# Designing a nanobody against a Flavobacterium DUF4844 protein

The target was a DUF4844 domain-containing protein from Flavobacterium.

Target sequence: MSKKEDLIIKLLELKSGCKFERNESLFYSGISDNALKMHLNKLLNNSIDDFIFKIKNGADKIEFQKLIEKGVNQFNSFNLDTEERERICLYYEEIMDIIKLESSDGILNKWMYGFDF

Starting nanobody, numbered sequentially along the chain: QVQLVESGGGLVQAGDSLTLSCAASGRTSSTRYYGWFRQHPGKEREFVASISAISGNTYYADSVKGRFTISRDDVKNMVYLQMNSLKPEDTAVYYCAAGLRIYNLRNPNSYDYWGQGTQVTVSS

Backbone model:
Amino acid sequence: MSKKEDLIIKLLELKSGCKFERNESLFYSGISDNALKMHLNKLLNNSIDDFIFKIKNGADKIEFQKLIEKGVNQFNSFNLDTEERERICLYYEEIMDIIKLESSDGILNKWMYGFDF
Amino acid sequence: QVQLVESGGGLVQAGDSLTLSCAASGRTSSTRYYGWFRQHPGKEREFVASISAISGNTYYADSVKGRFTISRDDVKNMVYLQMNSLKPEDTAVYYCAAGLRIYNLRNPNSYDYWGQGTQVTVSS
Repeated sequence: MSKKEDLIIKLLELKSGCKFERNESLFYSGISDNALKMHLNKLLNNSIDDFIFKIKNGADKIEFQKLIEKGVNQFNSFNLDTEERERICLYYEEIMDIIKLESSDGILNKWMYGFDF
Repeated sequence: QVQLVESGGGLVQAGDSLTLSCAASGRTSSTRYYGWFRQHPGKEREFVASISAISGNTYYADSVKGRFTISRDDVKNMVYLQMNSLKPEDTAVYYCAAGLRIYNLRNPNSYDYWGQGTQVTVSS
């Protein structure tokens, strides 16, 4: 089993999981609006597919970081509150953990807070 | 809140091994990463090693790769740093850190909770 196949399996597990549900250990209430929940899940799954494609075709740190930026920008039109934006960042951090990407080099901070710190 | 207490520091000879321990307590369930940092006299804290509380993935500074190993026992809420082949340049105060969110696991500003530190001194 190649290292690429292991990463892809883990990303597919994330894609298939129930996302934006209540999570006590993260202090996350979940999304009660089913239509919104399904829509945000689709957008996140589109990002996961982009990561899978890049893994199969070879990608460096910069290319993965561009996918993070593209990914979080999908959510800009929903006027999401702080709790939802933080949850989205945590999903992208989970993707980073899977692919062993050590940093977004400020992309997630900038999207979440408007500045890098 | 998370409390971190380091132990296991001391004075050793170059070439010796030493194990540092970090006991984590409090609300540890939301912690994403644990890290070890060190601070040489008059310098800023520098990254040594980190471990994901989710995946178990480990990360090391180039200066310690092959010599140091970070590990975690989530049942005991312990984080360890095994330091082998110690050199005088490893002399520093070593700090355990925990992060709820990690934007850059090598940057000390990305960690939310810190221990008080334990001194490691390696004589030549």

All structures and effects on binding were computed with a model, and none was measured.

## CDR3 and the neighbouring loops

The first step made S55A/L105K in the starting nanobody, the initial baseline. S55 in CDR2 had hydrogen-bonded to target D97, while L105 in CDR3 had packed against target E102 and bonded to it backbone to backbone. The variant was predicted to bind less tightly than the baseline and was dropped. It could not be placed reliably on the target. Losing the serine hydroxyl was a plausible cost, although the lysine may also have contributed.

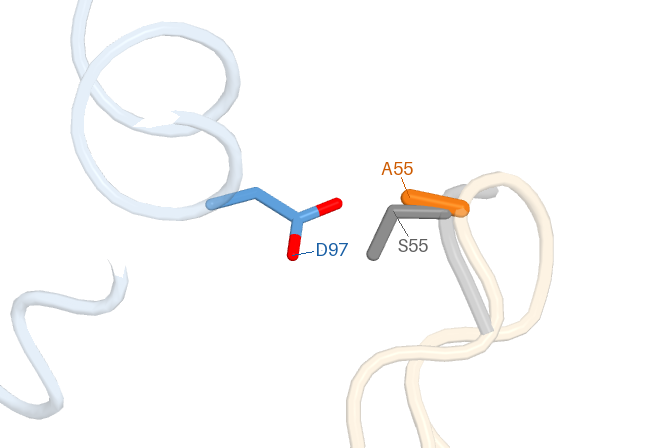
S55A laid onto the baseline pose near target D97, with the old side chain gray, the new one orange and the target blue. These views use one predicted model apiece and draw its polar contacts as dashes; the description keeps to bonds found in a majority of the models.

Step 2 tried S29F/Y33L/Y103F. In CDR1, S29 had grazed target S25, and Y33 had grazed target D97. Y103 in CDR3 had lain against target N109 and F117, its backbone hydrogen-bonded to target S103. In the model, the substitutions appeared to impair binding, and they were discarded. The variant's position was uncertain, and the loss could not be assigned to any one change.

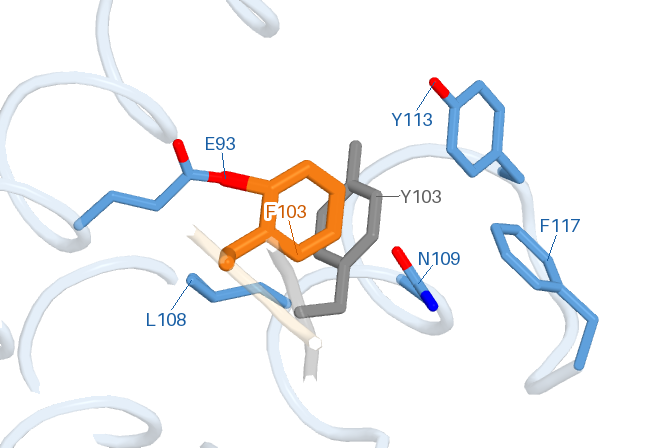
Y103F with target E93, L108, N109, Y113 and F117.

Next came R101M/Y103R, both in CDR3. R101 had formed a salt bridge with target E93 and leaned on L90, while Y103 had rested on target N109 and F117. What the pair did, basically, was reduce predicted binding, so the baseline stood. No trustworthy complex emerged. Methionine cannot form a salt bridge, and arginine may have been a poor replacement for an aromatic ring.

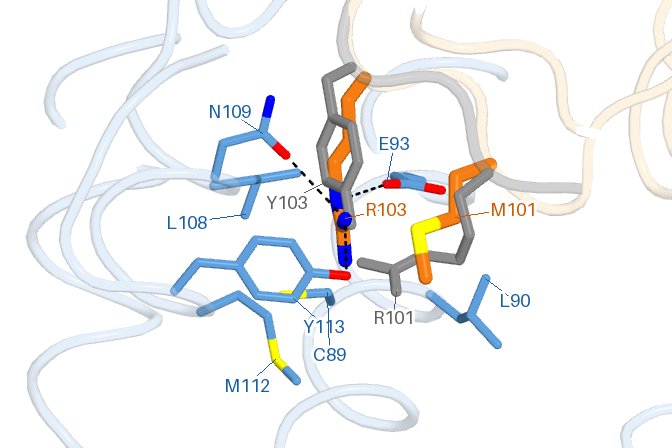
R101M/Y103R with target L90, E93, L108, N109 and Y113.

Step 4, R32V/Y103V, replaced the same tyrosine along with R32 in CDR1, which had lightly touched target L26 and L90. This variant was expected to bind more weakly than the baseline and was set aside. Its contacts could not be established. The short, branched valine may have lacked reach at position 103, but the loss of R32 could also have mattered.

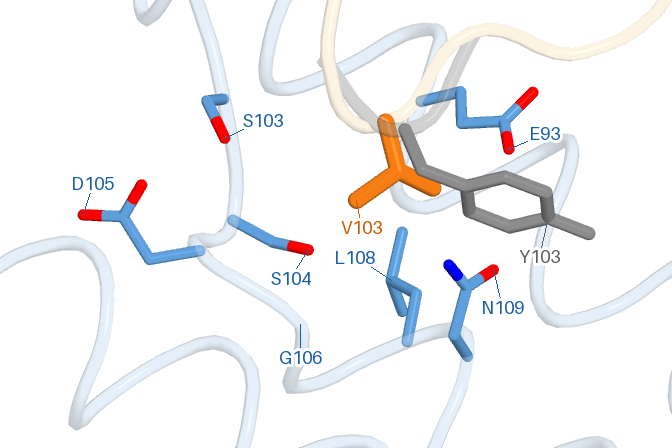
Y103V laid onto the baseline pose near target E93, S103, S104, L108 and N109.

Y103L alone then removed the ring that had met target N109 and F117. It appeared to have essentially no effect on computed binding, and the baseline kept its tyrosine. The leucine still packed against target N109 and made a backbone-to-backbone hydrogen bond with S104, while the S103 and F117 contacts disappeared. A fairly large hydrophobic side chain thus seemed sufficient, even without a ring or hydroxyl.

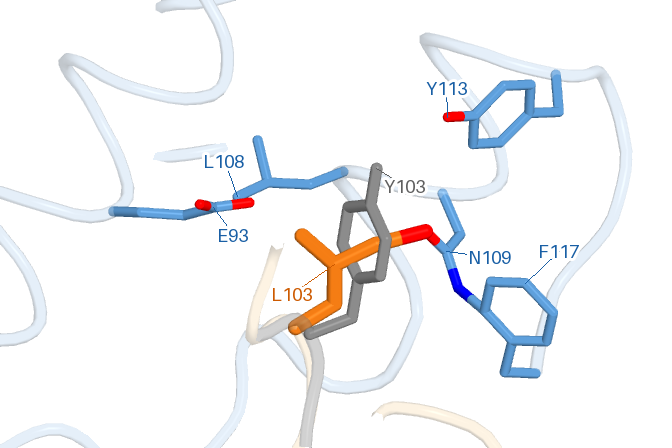
Y103L with target E93, L108, N109, Y113 and F117.

## Around target D97 and E102

Step 6 made R106K in CDR3, where the arginine had formed a salt bridge with target E102. Its basic effect was to reduce predicted binding, and arginine was retained. The model gave no dependable arrangement for the variant. Because lysine kept the positive charge, the site probably needed arginine's longer reach or its flat guanidinium group, which pairs well with a carboxylate.

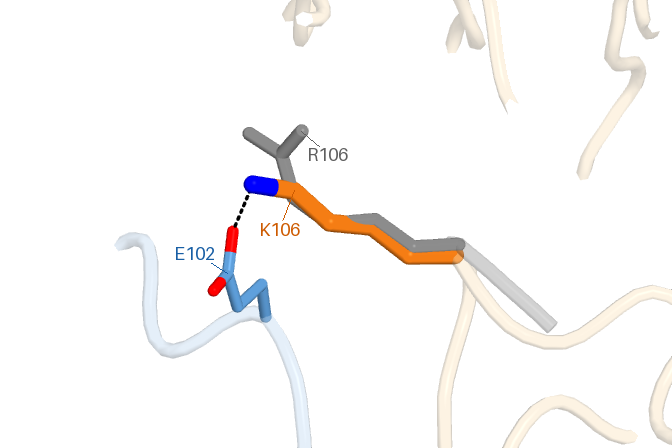
R106K with target E102.

S52P changed a CDR2 serine that had hydrogen-bonded to target D97. The variant was predicted to hold the target less tightly and was not kept. Its binding geometry remained unclear. Proline has neither a hydroxyl nor a backbone NH and restricts the chain, so it may have both removed the bond and distorted the loop.

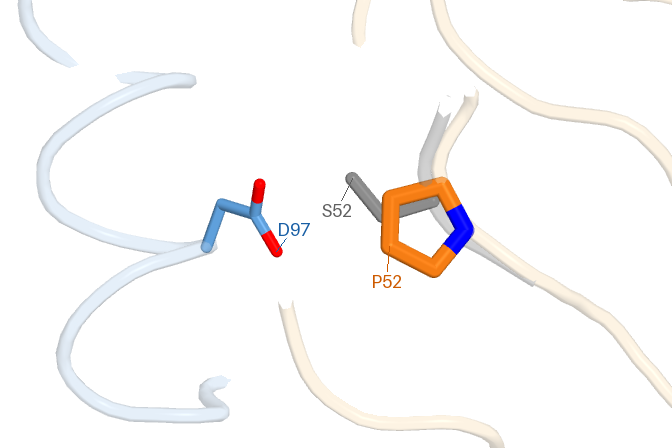
S52P laid onto the baseline pose near target D97.

Step 8 combined S29F/N57S/N104D. S29 had brushed target S25, and N104 in CDR3 had rested on target S103. N57 in CDR2 had hydrogen-bonded to the backbone of target D97 and packed against K100. The combination appeared to weaken modelled binding and was dropped. There was no reliable structure to inspect. Serine may have been too short to stand in for N57, though nothing isolated that effect.

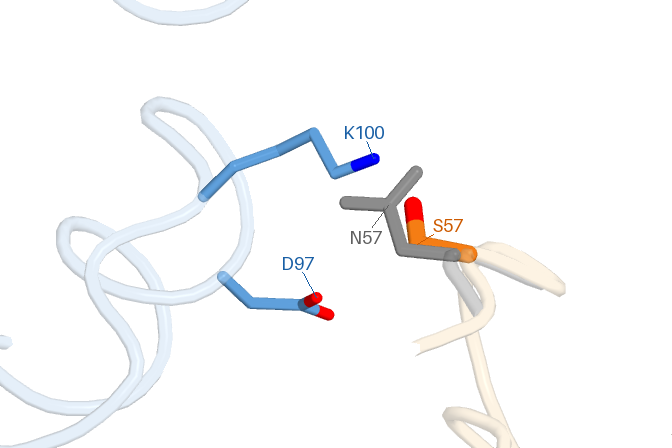
N57S laid onto the baseline pose near target D97 and K100.

## The middle of CDR3 and its surroundings

Step 9 paired Y103F/L105I. Y103 had contacted target S103, N109 and F117, and L105 had held target E102 through packing and a backbone bond. What the pair did was boost predicted binding, and the variant became the baseline. F103 kept the tyrosine's contacts and added target L108, while I105 stayed against E102 without the backbone bond. A less polar ring may have suited the target leucine, but the credit belonged to both substitutions together.

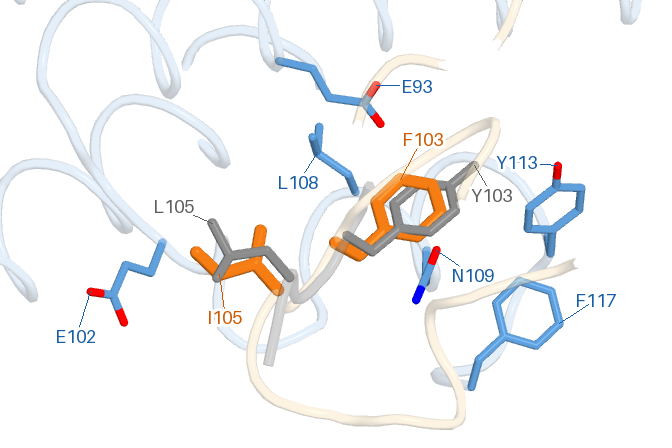
Y103F/L105I with target E102, L108, N109 and F117.

R101T/F103H followed. R101 had lain along target L90 and E93, forming a salt bridge with the latter, and F103 had packed against target L108, N109 and F117. The variant was expected to bind far less tightly and was rejected. The model could not settle on a placement. Losing a charge pair while bringing a polar ring to a largely hydrophobic patch probably weakened adjacent anchors at once.

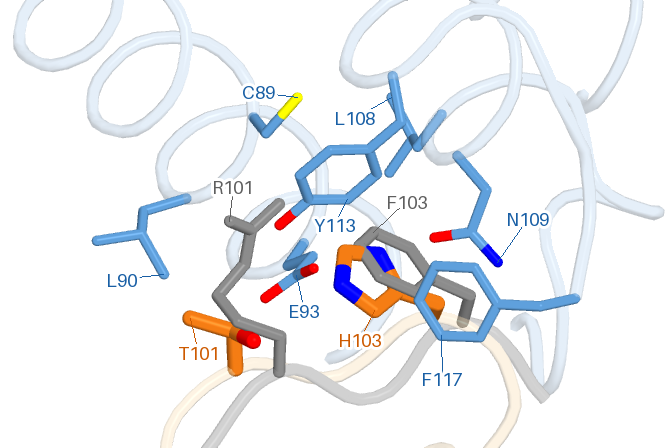
R101T/F103H with target L90, E93, L108, N109 and F117.

Step 11 made I54S in CDR2, where the isoleucine had only skimmed target D97. It appeared to impair computed binding, so I54 stayed. No firm pose was obtained, and so faint a contact did not explain the loss. The isoleucine may have helped shape the loop carrying S52, S55 and N57.

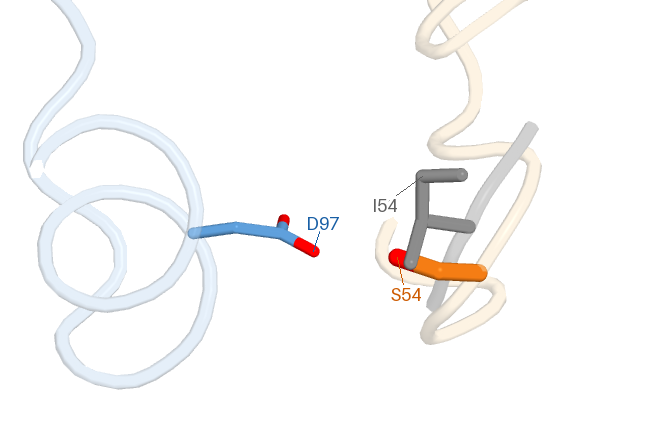
I54S with target D97.

Step 12 introduced Y33L/I102F/N104D. In this baseline, Y33 had hydrogen-bonded to target D97, I102 in CDR3 had scarcely reached target E93, and N104 had rested on target S103. The result was a large boost in predicted binding, and all three substitutions were carried forward.

F102 packed against target E93 and D97, its backbone hydrogen-bonded to E93. D104 stayed against target S103, and L33 made no lasting contact. Elsewhere, target K100 gained a hydrogen bond from the backbone of binder T58 and packing from Y59, while binder F103 lost its backbone bond to S103. The ring at 102 plausibly filled unused space along the target helix, although its share of the gain was not isolated.

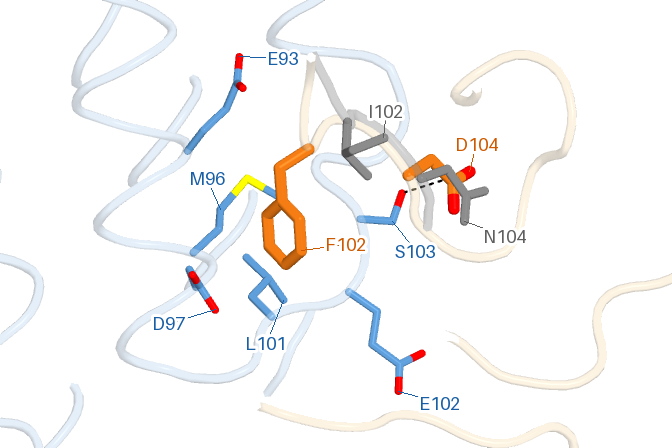
I102F/N104D with target E93, M96, D97, L101, E102 and S103.

S55D/F102L altered the serine that had bonded to target D97 and the ring that had covered target E93 and D97. The variant was predicted to bind far more weakly than the baseline and was discarded. Its interface could not be modelled with confidence. An aspartate beside D97 would be expected to repel it, and leucine may have covered the helix less well than phenylalanine.

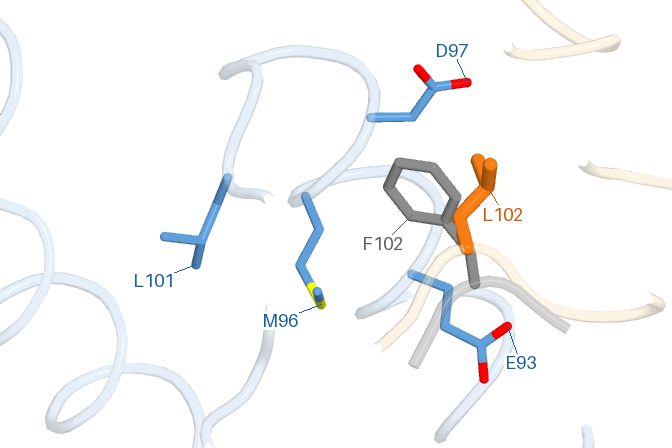
F102L laid onto the baseline pose near target E93, M96, D97 and L101.

## The edges of the interface

Step 14 tried R32Q/Y59E. R32 had by now packed against target L90, and Y59 in CDR2 had lain across target K100 and E102. The pair appeared to impair modelled binding severely, leaving the baseline unchanged. No credible pose was found. Glutamate removed an aromatic surface and probably brought negative charge close to E102, while glutamine removed a positive charge facing an acidic region.

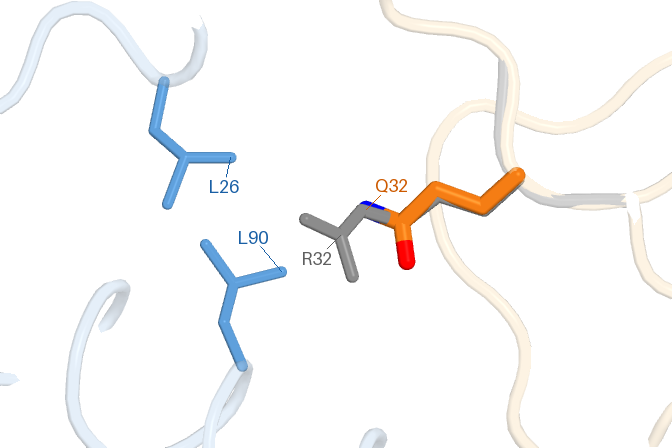
R32Q laid onto the baseline pose near target L26 and L90.

S110L changed a CDR3 serine that had made no consistent contact with the target. What it did, basically, was raise predicted binding, and it joined the baseline. L110 only brushed target N109, which hardly accounted for the gain. An effect on the shape of CDR3 was one possibility.

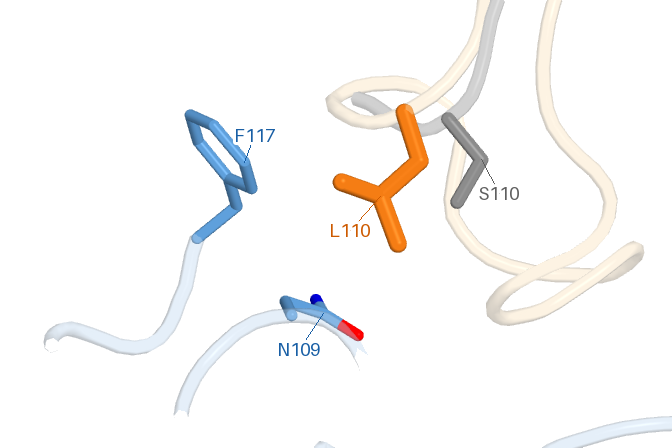
S110L with target N109 and F117.

## The target loop from L101 to S104, and the CDR1 flank

Step 16 made D104N, restoring the starting residue. D104 had been both packed against target S103 and hydrogen-bonded to it. The variant was expected to bind less tightly, so aspartate was kept. N104 retained the packing but lost the bond. Binder S30 also gained a hydrogen bond to the backbone of target S25, and binder R101 lost contact with target M112. This lone substitution suggested that a carboxylate was the better hydrogen-bond acceptor for S103.

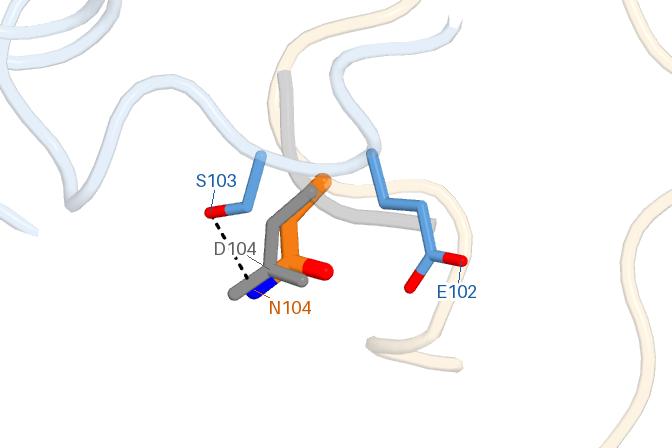
D104N with target E102 and S103.

Step 17 combined F102H/I105L. F102 had packed against target E93, M96 and D97, with a backbone bond to E93. I105 had rested on target E102 and by now shared a backbone bond with it. The substitutions appeared to improve predicted binding and were adopted. Both new residues preserved those contacts, and H102 added a hydrogen bond to the backbone of target L101. A ring able to both pack and bond was the likely advantage, though L105 may have contributed.

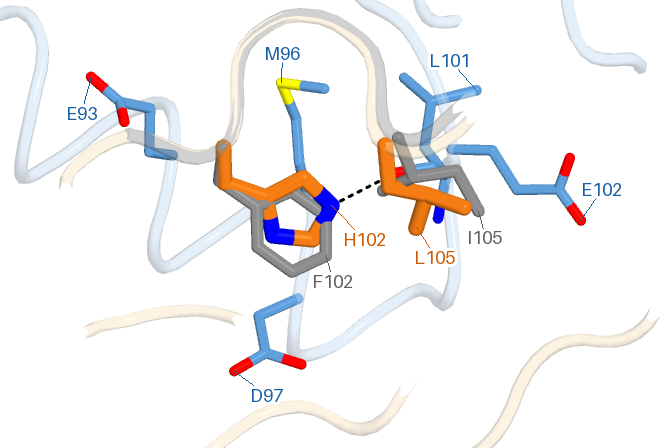
F102H/I105L with target E93, M96, D97, L101 and E102.

Step 18 made R27E/R32D/F103M. In CDR1, R27 had lain against target F27, and R32 had grazed target L26. F103 had nestled among target E93, L108, N109 and Y113, its backbone bonded to S104. The net effect was a large drop in predicted binding, and the variant was rejected. Its placement was unresolved. Reversing both arginine charges may have caused repulsion from the acidic surface, and methionine may have packed less well than the ring.

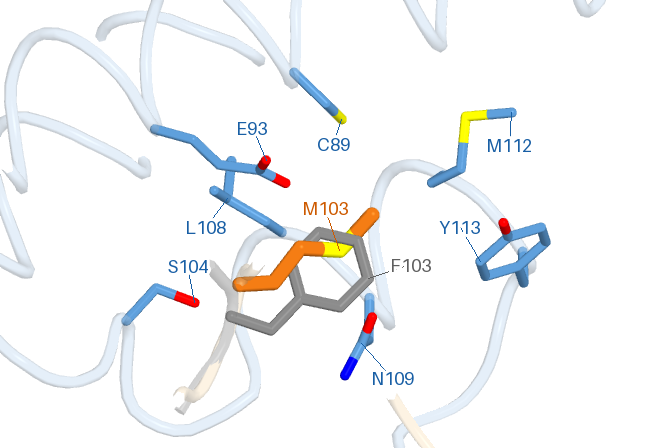
F103M with target E93, S104, L108, N109 and Y113.

## The interface as a whole

The best design was the baseline from step 17. It carried Y33L/I102H/Y103F/N104D/S110L, with position 105 back at leucine, and was predicted to bind far more tightly than the start, through a confidently modelled interface.

Final sequence: QVQLVESGGGLVQAGDSLTLSCAASGRTSSTRLYGWFRQHPGKEREFVASISAISGNTYYADSVKGRFTISRDDVKNMVYLQMNSLKPEDTAVYYCAAGLRHFDLRNPNLYDYWGQGTQVTVSS

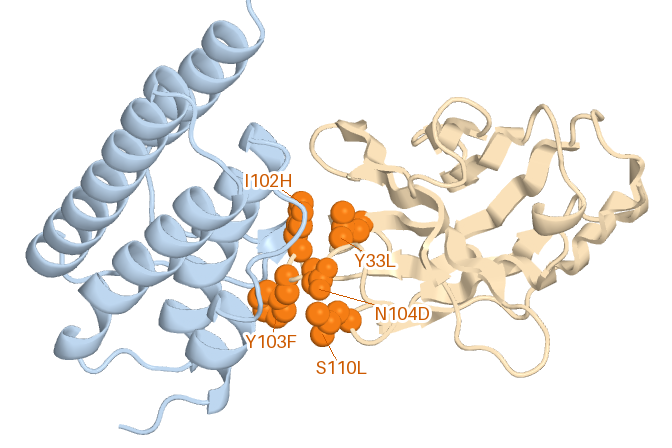
The whole final complex, with the target pale blue, the binder pale orange and side chains that differ from the start as orange spheres.

The predictions favored a binder whose CDR3 residues 101 to 106 carried the interface. Arginines sat at both ends, R101 pairing with target E86 and E93, and R106 with target E102. Between them, the preferred designs had a ring at 102, histidine in the best, and a large hydrophobic residue at 103, phenylalanine in the best. Aspartate was favored at 104 beside target S103, and either leucine or isoleucine fitted at 105.

In CDR2, the predictions favored the neutral hydrogen-bond donors S52, S55 and N57 around target D97, with Y59 across target K100 and E102. In CDR1, R27 remained against target F27. The binder's hydrophobic I54 and L110 were preferred to serine despite little direct contact.

The clearest substitutions to avoid, each tested alone, were R106K, S52P, I54S and D104N. Combined substitutions also argued, less directly, against removing R101 or R32, placing a short or polar side chain at 103, and introducing acidic residues at binder positions 27, 32, 55 or 59.